Researcher: The surface this antibody Fv covers on bacterial alkylmercury lyase spans two helices, their adjoining loops and a neighbouring strand.

The target: MRIEVFYIAGCPNAQPTVERVAGVLKDLGITAEIVQLPVSDPASASAIRFLGSPTIHVNGVDAEPSARTFNQFGLMCRTYLEGPRSEGVPSTGLIRQALLEALSPREPKMGETR

The starting Fv: VH: QVQLQESGPGLVKPSETLSLTCTVSGGSINDKWVNWGWIRQPPGKGLEWIGSIDSDGSTNYNPSLKSRVTISVDTSKNQFSLKMNSMTAADTAVYYCARRDFEFDSDTNTLSPTPKMYWGQGTLVTVSS VL: QSALTQPPSVSGAPGQRVAISCTGSSANIGVGDNVHWYQQLPRTAPKLLIYGSDKRASGVPDRFSGSQSGTSASLVITGLQPEDEADYFCQSLDTNLDARVFGTGTKVTVL

Here is the predicted structure of the unmutated complex.
């Protein structure tokens, strides 16, 4: 399982996001490396499907299911709307479901490219 | 050395609520890279995971027990606890608390379990009228 | 809770090799590197023996080894000793249940 945290240089939410992913891994009782990757230009943002800082990919797929069809990539801040939770860092619940999905065996779906 | 000790009643009547406490010594309930858990074992049978909690209050519960289980932390007493509602004879078991340690390497951004896990001695809870 | 399947018992003479199987599914053992083994001596709490499918916990002798292939895991004890007589449980995360699931347990008898 590959976990990538993409960020813009100087983003205050990048390291808190990495630590929250680590905390969810701890709660699941599994080991994984979390790769932090800076995004510095619009071409790179488009190539990796970067929807703002921070973005989490699990096995190349955006951790937020509703965002997987978005095409508006760019060097911007990303907001996560999960009730009263932090808006700049994805919630533990969002991260947990993305990790469980990536660990679960499943048949390939139409539109899934990673 | 970290030590865990379960405390609570050894006898519970059917339909009543079990309340157990795990007291932590030689370590802090607020340690960040730690998972605190409850596991039970009916006499002569296997182990069943009940649930877990971390220092920020995030909980996970066994789906088969979820509707009647609450795990909580009391930081002022260095304790975590288990409440289980609607007890029946099938809930008679030895109840264990446990601590699982992890480390996070900020240079490699890698979370890894350590070779250490801590268990309480266990406390027998009998459900009987 | 669903259980992982283990043989009820295995036995061996001192110095022999015994193996304990743990059989699950693609939703649990098949995830990879997530099988843990516990030793439970009579009338004691369990203790961690193997974690991450093949890593030994603190103080565990190297005659204990773990492995995993597909949806099955194995605990091997070489050089079996009288103090190895205990119950052994495997455990894995189950991603469908979002829960930790234990195996049915195996009693090791030293003859």
């Amino acid at each position: 399982m590959r976990i990538e945290v993409f960020y813009i240089a100087g983003c205050p939410n990048a390291q808190p996001t990495v630590e929250r992913v680590a905390g969810v891994l701890k709660d699941l009782g599994i080991t994984a490396e979390i790769v932090q990757l800076p995004v510095s230009d619009p071409a790179s943002a488009s190539a990796i499907r970067f929807l703002g800082s921070p973005t989490i990919h699990v096995n190349g797929v955006d951790a937020e299911p509703s965002a997987r069809t978005f095409n508006q990539f760019g060097l911007m801040c990303r907001t996560y709307l999960e009730g009263p939770r932090s808006e700049g860092v994805p919630s533990t619940g969002l991260i947990r479901q993305a990790l469980l999905e990536a660990l679960s065996p499943r048949e390939p779906k139409m539109g899934e490219t990673r | 050395q970290v030590q865990l000790q379960e405390s609570g009643p050894g006898l519970v009547k059917p339909s009543e609520t079990l309340s157990l406490t795990c007291t932590v010594s030689g370590g802090s309930i607020n340690d960040k890279w730690v998972n605190w858990g409850w596991i039970r074992q009916p006499p002569g049978k296997g182990l069943e995971w009940i649930g877990s909690i971390d220092s920020d209050g995030s909980t996970n519960y066994n789906p088969s027990l979820k509707s009647r289980v609450t795990i909580s932390v009391d930081t002022s007493k260095n304790q975590f606890s288990l409440k289980m509602n609607s007890m029946t004879a099938a809930d008679t078991a030895v109840y264990y608390c446990a601590r699982r340690d992890f480390e996070f390497d900020s240079d490699t951004n890698t979370l890894s379990p350590t070779p250490k896990m801590y268990w309480g001695q266990g406390t027998l809870v009998t459900v009987s009228s | 809770q669903s259980a992982l399947t283990q043989p009820p018992s295995v036995s061996g003479a001192p110095g022999q090799r015994v193996a304990i199987s743990c059989t699950g599914s693609s939703a649990n053992i098949g995830v990879g590197d997530n099988v843990h083994w516990y030793q439970q001596l009579p009338r004691t709490a369990p203790k961690l023996l193997i974690y991450g499918s093949d890593k030994r916990a603190s103080g565990v002798p190297d005659r204990f080894s773990g492995s995993q292939s597909g949806t099955s895991a194995s605990l091997v004890i070489t050089g079996l000793q009288p103090e190895d007589e205990a119950d052994y449980f495997c455990q894995s995360l189950d991603t469908n249940l979002d829960a930790r699931v234990f195996g049915t347990g195996t009693k090791v008898t030293v003859l």

Modeller: Every structure and binding outcome here is computed, not measured. Numbering runs sequentially along each chain. Binder residues are marked heavy or light; all others are the target's.

Researcher: Heavy Asp54 forms a salt bridge with Lys26, heavy Phe102 rests against Lys26 and Gly29, and heavy Asn109 meets Val18, Ile34 and Gln36. What affinity change is expected from heavy D54K, F102D and N109I together?

Modeller: A large decrease. The mutant cannot be placed reliably. The new lysine may repel Lys26, but the edits aren't separated.

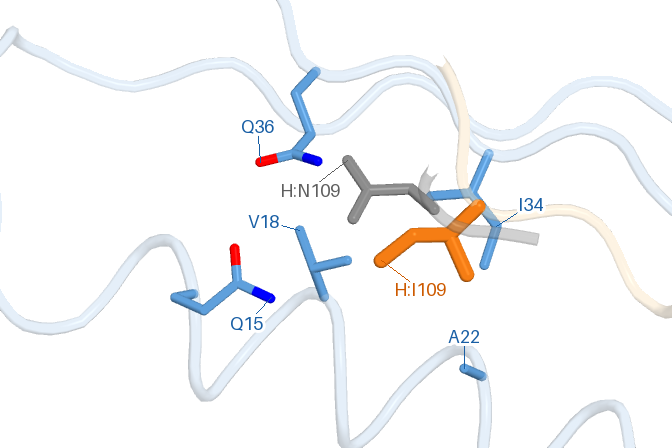
Heavy N109I near Val18, Ile34 and Gln36, with the old side chain gray, the new orange and target residues blue. In every panel, a dashed line is a polar contact in that particular model; the text counts only contacts that most of the models share.

Researcher: Does heavy D54Y alone, replacing that Lys26 partner near Asp27, sacrifice binding strength?

Modeller: Yes, predicted strength falls sharply, and no dependable pose emerges. Tyrosine removes the charge and may be too bulky here.

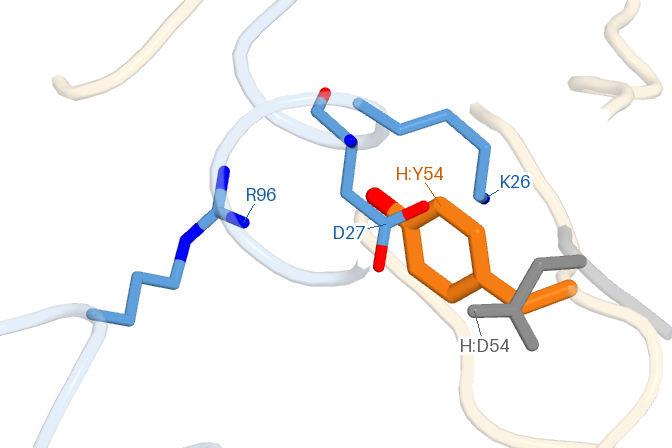
Heavy D54Y overlaid on the earlier pose, near Lys26 and Asp27.

Researcher: Heavy Asn109, in CDR-H3, hydrogen-bonds to Gln36 and the Ile34 backbone. Would heavy N109L improve on the baseline?

Modeller: Yes, an improvement is predicted, and it becomes the baseline. Leucine gives up those bonds but lies against Val18, Ile34, Val35 and Gln36. This largely nonpolar patch probably suits a hydrophobic side chain.

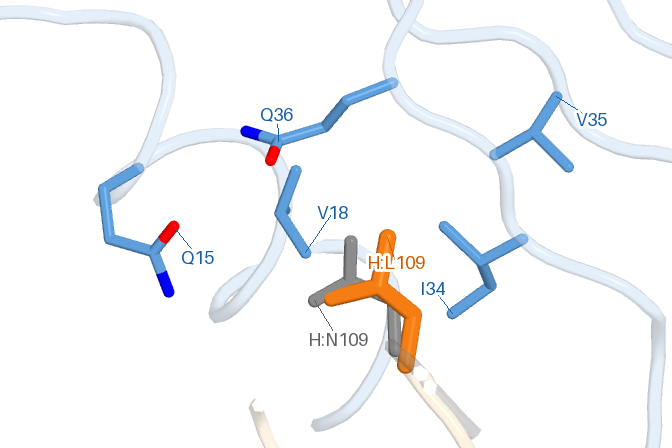
Heavy N109L beside Val18, Ile34, Val35 and Gln36.

Researcher: Heavy Lys32 pairs with Glu19, heavy Phe102 covers Lys26 and Gly29, and heavy Leu111 touches Leu25 and Lys26. Could heavy K32R, F102Y and L111D boost binding?

Modeller: No, modelled binding drops steeply, leaving the placement uncertain. Burying aspartate beside Leu25 is one plausible cause.

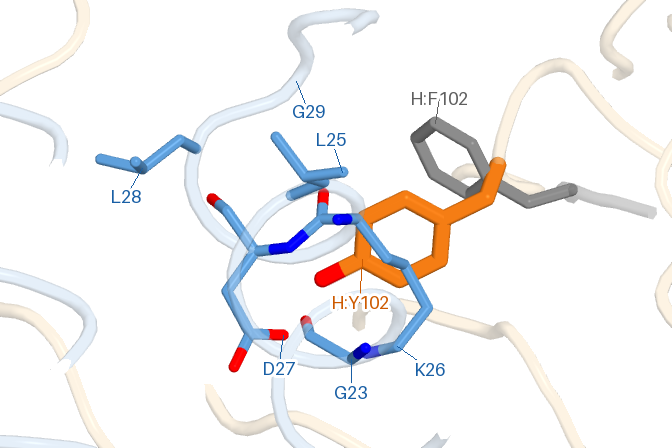
Heavy F102Y overlaid on the earlier pose, near Lys26 and Gly29.

Researcher: Heavy Ser112 has no stable contact, while light Arg100 hydrogen-bonds to the Asp27 backbone. Is heavy S112K with light R100F worth it?

Modeller: Probably not; binding is predicted to fall a long way. Without a trustworthy pose, the contacts can't say which edit is responsible.

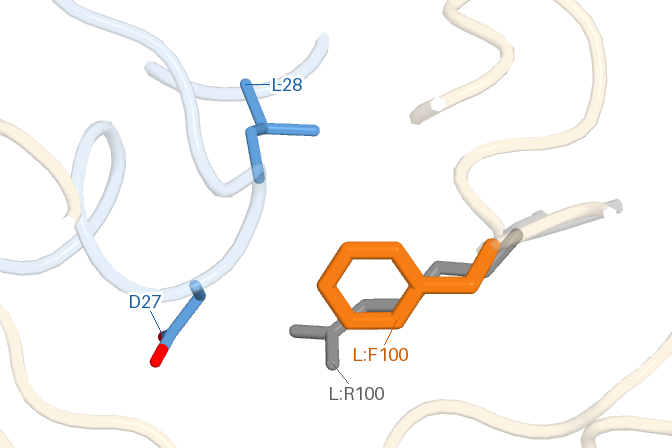
Light R100F overlaid on the earlier pose, near Asp27 and Leu28.

Researcher: Heavy Pro113 only grazes Thr31. Before I order heavy P113K, does it hurt binding?

Modeller: Yes, predicted binding suffers badly, with no clear docking. So little contact suggests that proline matters for the shape of CDR-H3.

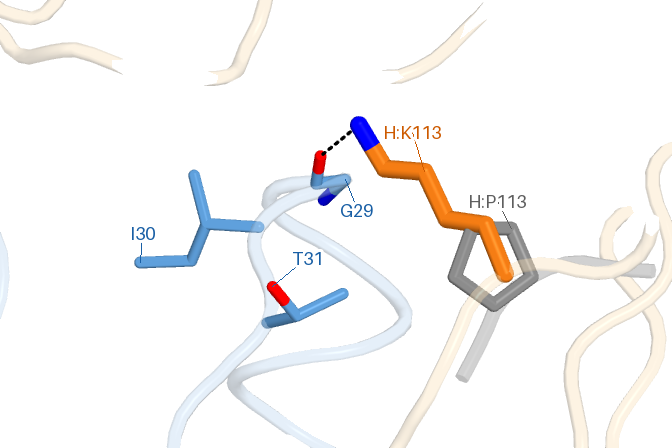
Heavy P113K near Gly29, Ile30 and Thr31.

Researcher: Heavy Thr110 lacks a steady partner, and light Thr95 sits against Leu100 and Leu103. What is the expected affinity change for heavy T110I with light T95V?

Modeller: A decrease. The isoleucine reaches Glu33 and the valine adds Ser104, while packing is lost between heavy Leu109 and Val35, and between light Asp98 and Arg96. These mixed changes offer no clear explanation.

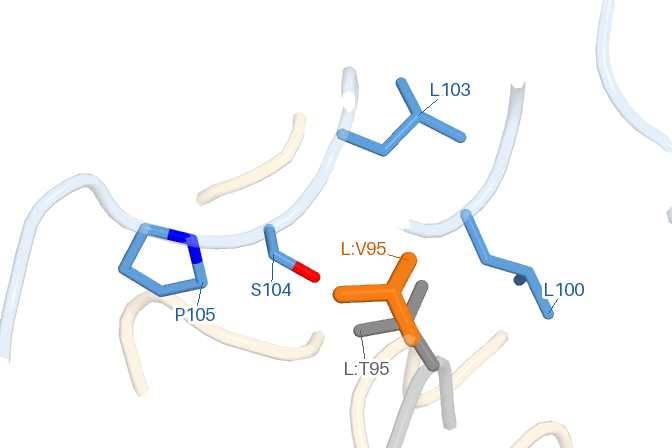
Light T95V beside Leu100, Leu103 and Ser104.

Researcher: Does heavy F102E, removing the ring over Lys26 and Gly29, sacrifice strength?

Modeller: Yes, a great deal, by prediction. Glutamate forms a salt bridge with Lys26, but the binder shifts, and heavy Trp33 and heavy Val34 lose their hold on that lysine. The ring probably seats the binder in a way the charge pair cannot.

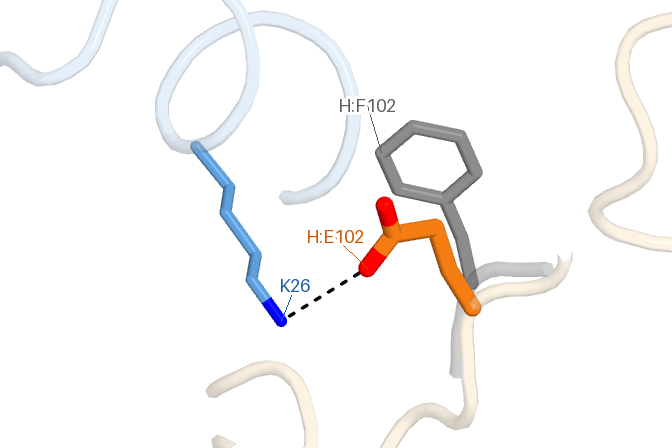
Heavy F102E at Lys26, with the old binder overlaid on the new pose.

Researcher: Heavy Asp54 pairs with Lys26, and light Asp98 with Arg96. Would heavy D54E plus light D98K improve on the baseline?

Modeller: No, a major setback is predicted, with the pose unresolved. Lysine may repel Arg96, and the longer glutamate may fit poorly.

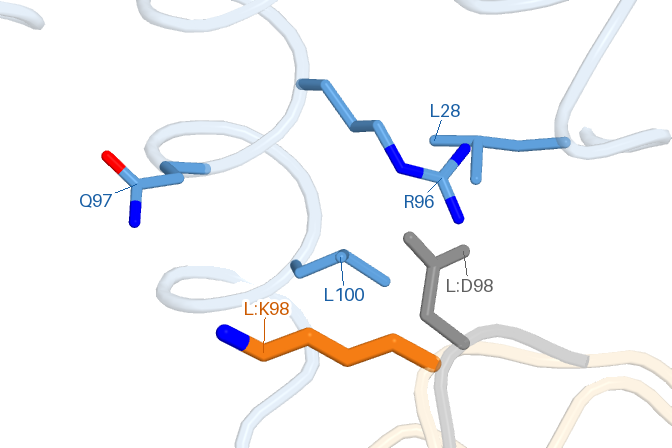
Light D98K near Arg96 and Leu100.

Researcher: Heavy Asp54 holds Lys26, light Thr95 touches Leu100 and Leu103, and light Arg100 bonds to Asp27. Could heavy D54G with light T95V and R100F boost binding?

Modeller: Yes, a boost is predicted, and all three join the baseline. Glycine only brushes Lys26, but heavy Asn35 now hydrogen-bonds to that lysine, perhaps using the freed space. Light Phe100 meets nonpolar Leu28, and light Val95 adds Ser104. Both light edits also appear in losing mutants, so context seems to matter, and no single edit earns the credit.

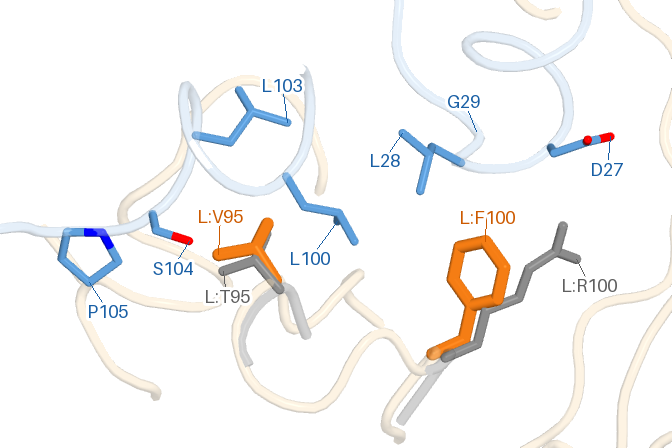
Light T95V and R100F near Leu28, Leu100, Leu103 and Ser104.

Researcher: Heavy Leu109 now lies on Ile34 and Gln36, and light Ser26 on Pro105. Is heavy L109Q with light S26V worthwhile?

Modeller: Probably not; a steep fall is predicted. Valine still touches Pro105, while glutamine keeps a backbone bond to Ile34 but loses the packing. That again suggests the strand prefers a hydrophobic partner.

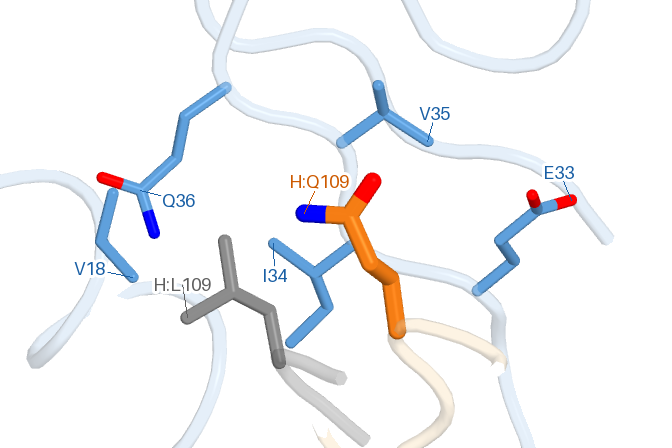
Heavy L109Q beside Val18, Ile34 and Gln36.

Researcher: Before I order heavy P113S, does replacing the proline that skims Thr31 with something small hurt?

Modeller: Yes, computed binding suffers greatly, and the placement is unreliable. Serine and lysine both failing supports a role for proline's rigidity.

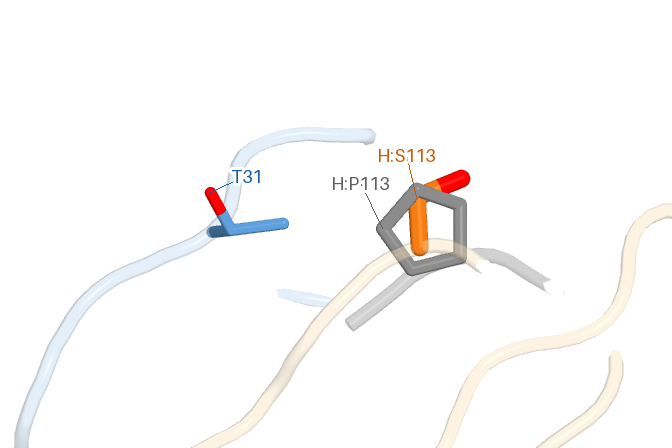
Heavy P113S next to Thr31.

Researcher: Light Ala27 touches Pro105, and light Asp98 meets Arg96 and Leu100. What affinity change is expected for light A27M and D98W?

Modeller: A large decrease, with no settled pose. Tryptophan cannot keep the salt bridge, though methionine's bulk may contribute too.

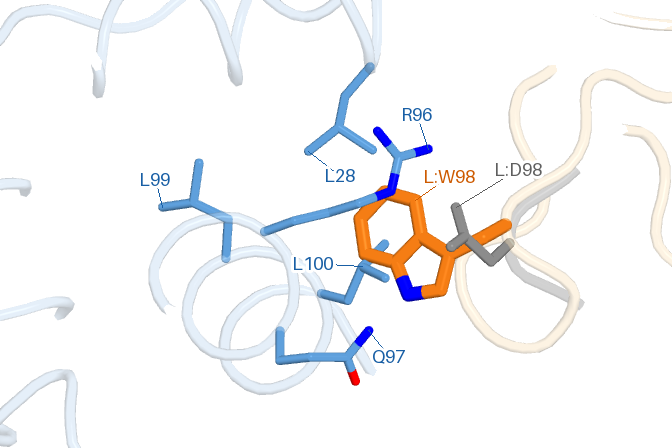
Light D98W overlaid on the earlier pose, near Arg96 and Leu100.

Researcher: Light Val95 covers Leu100, Leu103 and Ser104, and light Phe100 covers Leu28. Do light V95N and F100Y sacrifice strength?

Modeller: Yes, much predicted strength goes, and the docking becomes doubtful. Both edits bring polar groups toward leucines, which may be costly.

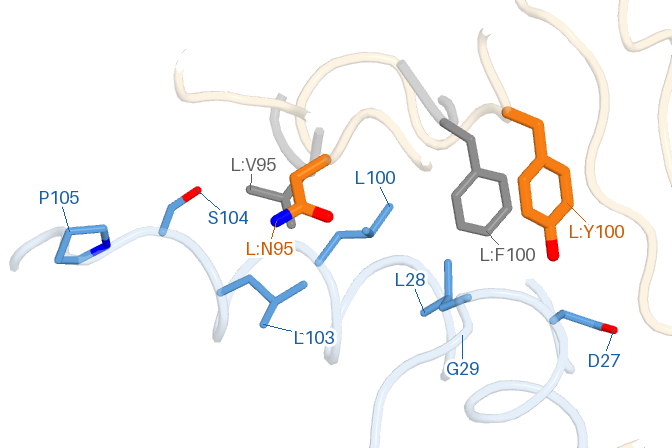
Light V95N and F100Y near Leu28, Leu100 and Leu103.

Researcher: Heavy Phe104 rests on Ala22, light Asn96 grazes Ser104 and Pro105, and light Phe100 meets Leu28. Would heavy F104L with light N96M and F100W improve on the baseline?

Modeller: No, it's a large predicted setback, without a credible pose. Resizing two aromatic contacts may spoil the fit, but the cause isn't isolated.

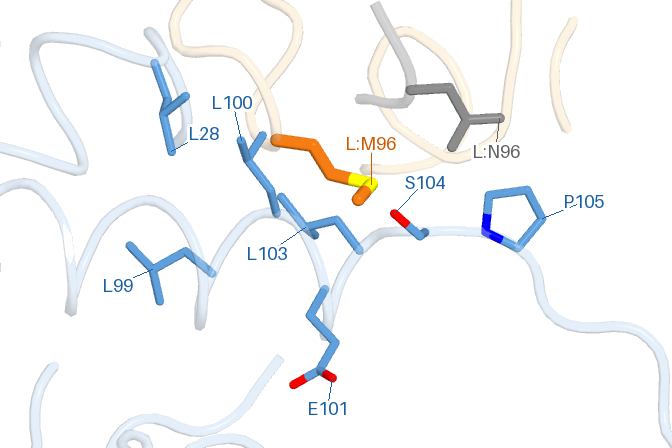
Light N96M overlaid on the earlier pose, near Ser104 and Pro105.

Researcher: Heavy Thr110 skims Thr31, Ala32 and Glu33, much as light Asn96 skims Ser104 and Pro105. Could heavy T110I with light N96R boost binding?

Modeller: Yes, modelled binding rises, and both are kept. Isoleucine has no lasting contact and arginine only brushes Pro105. Heavy Leu109 regains Val35, while backbone bonds to Ile34 and Ala32 disappear. The contacts don't explain the gain.

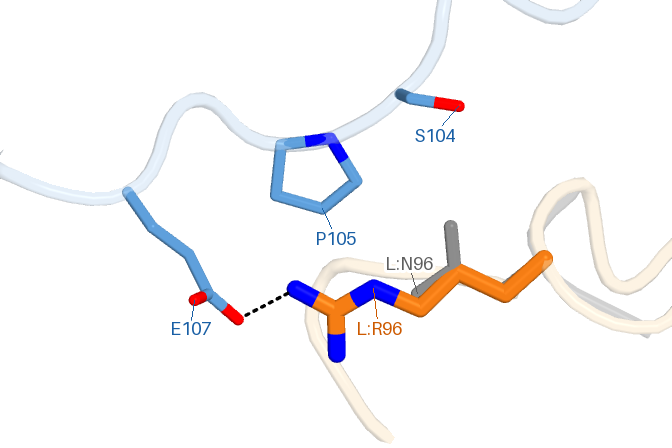
Light N96R near Ser104, Pro105 and Glu107.

Researcher: Which design comes out best?

Modeller: The one carrying heavy D54G, N109L and T110I with light T95V, N96R and R100F. It is predicted to bind far better than the start, with a confidently modelled interface.

Its sequence: VH: QVQLQESGPGLVKPSETLSLTCTVSGGSINDKWVNWGWIRQPPGKGLEWIGSIGSDGSTNYNPSLKSRVTISVDTSKNQFSLKMNSMTAADTAVYYCARRDFEFDSDTLILSPTPKMYWGQGTLVTVSS VL: QSALTQPPSVSGAPGQRVAISCTGSSANIGVGDNVHWYQQLPRTAPKLLIYGSDKRASGVPDRFSGSQSGTSASLVITGLQPEDEADYFCQSLDVRLDAFVFGTGTKVTVL

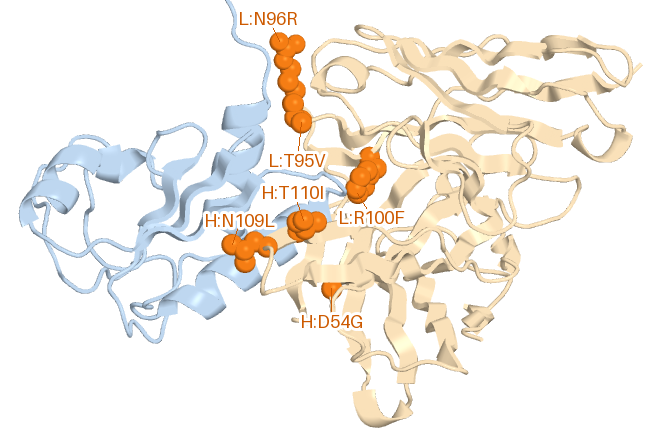
The final complex, with the target pale blue, the binder pale orange and changed side chains as orange spheres.

Researcher: So what does this target want from a binder?

Modeller: The predictions favor surrounding Lys26 with packing from heavy Trp33, Phe102 and Leu111, plus hydrogen bonds from heavy Val34 and Asn35. They favor hydrophobic side chains at heavy 109 against Val18 and the strand, heavy 104 against Ala22, light 100 against Leu28, and light 95 against Leu100 and Leu103. The salt bridges from heavy Lys32 to Glu19 and light Asp98 to Arg96 stay in place.

They disfavor enlarging heavy 54, putting an acid at heavy 102, replacing heavy Pro113 and, less certainly, making the hydrophobic contacts polar. Apart from heavy N109L, the predicted gains come from combinations, so those edits are best carried together.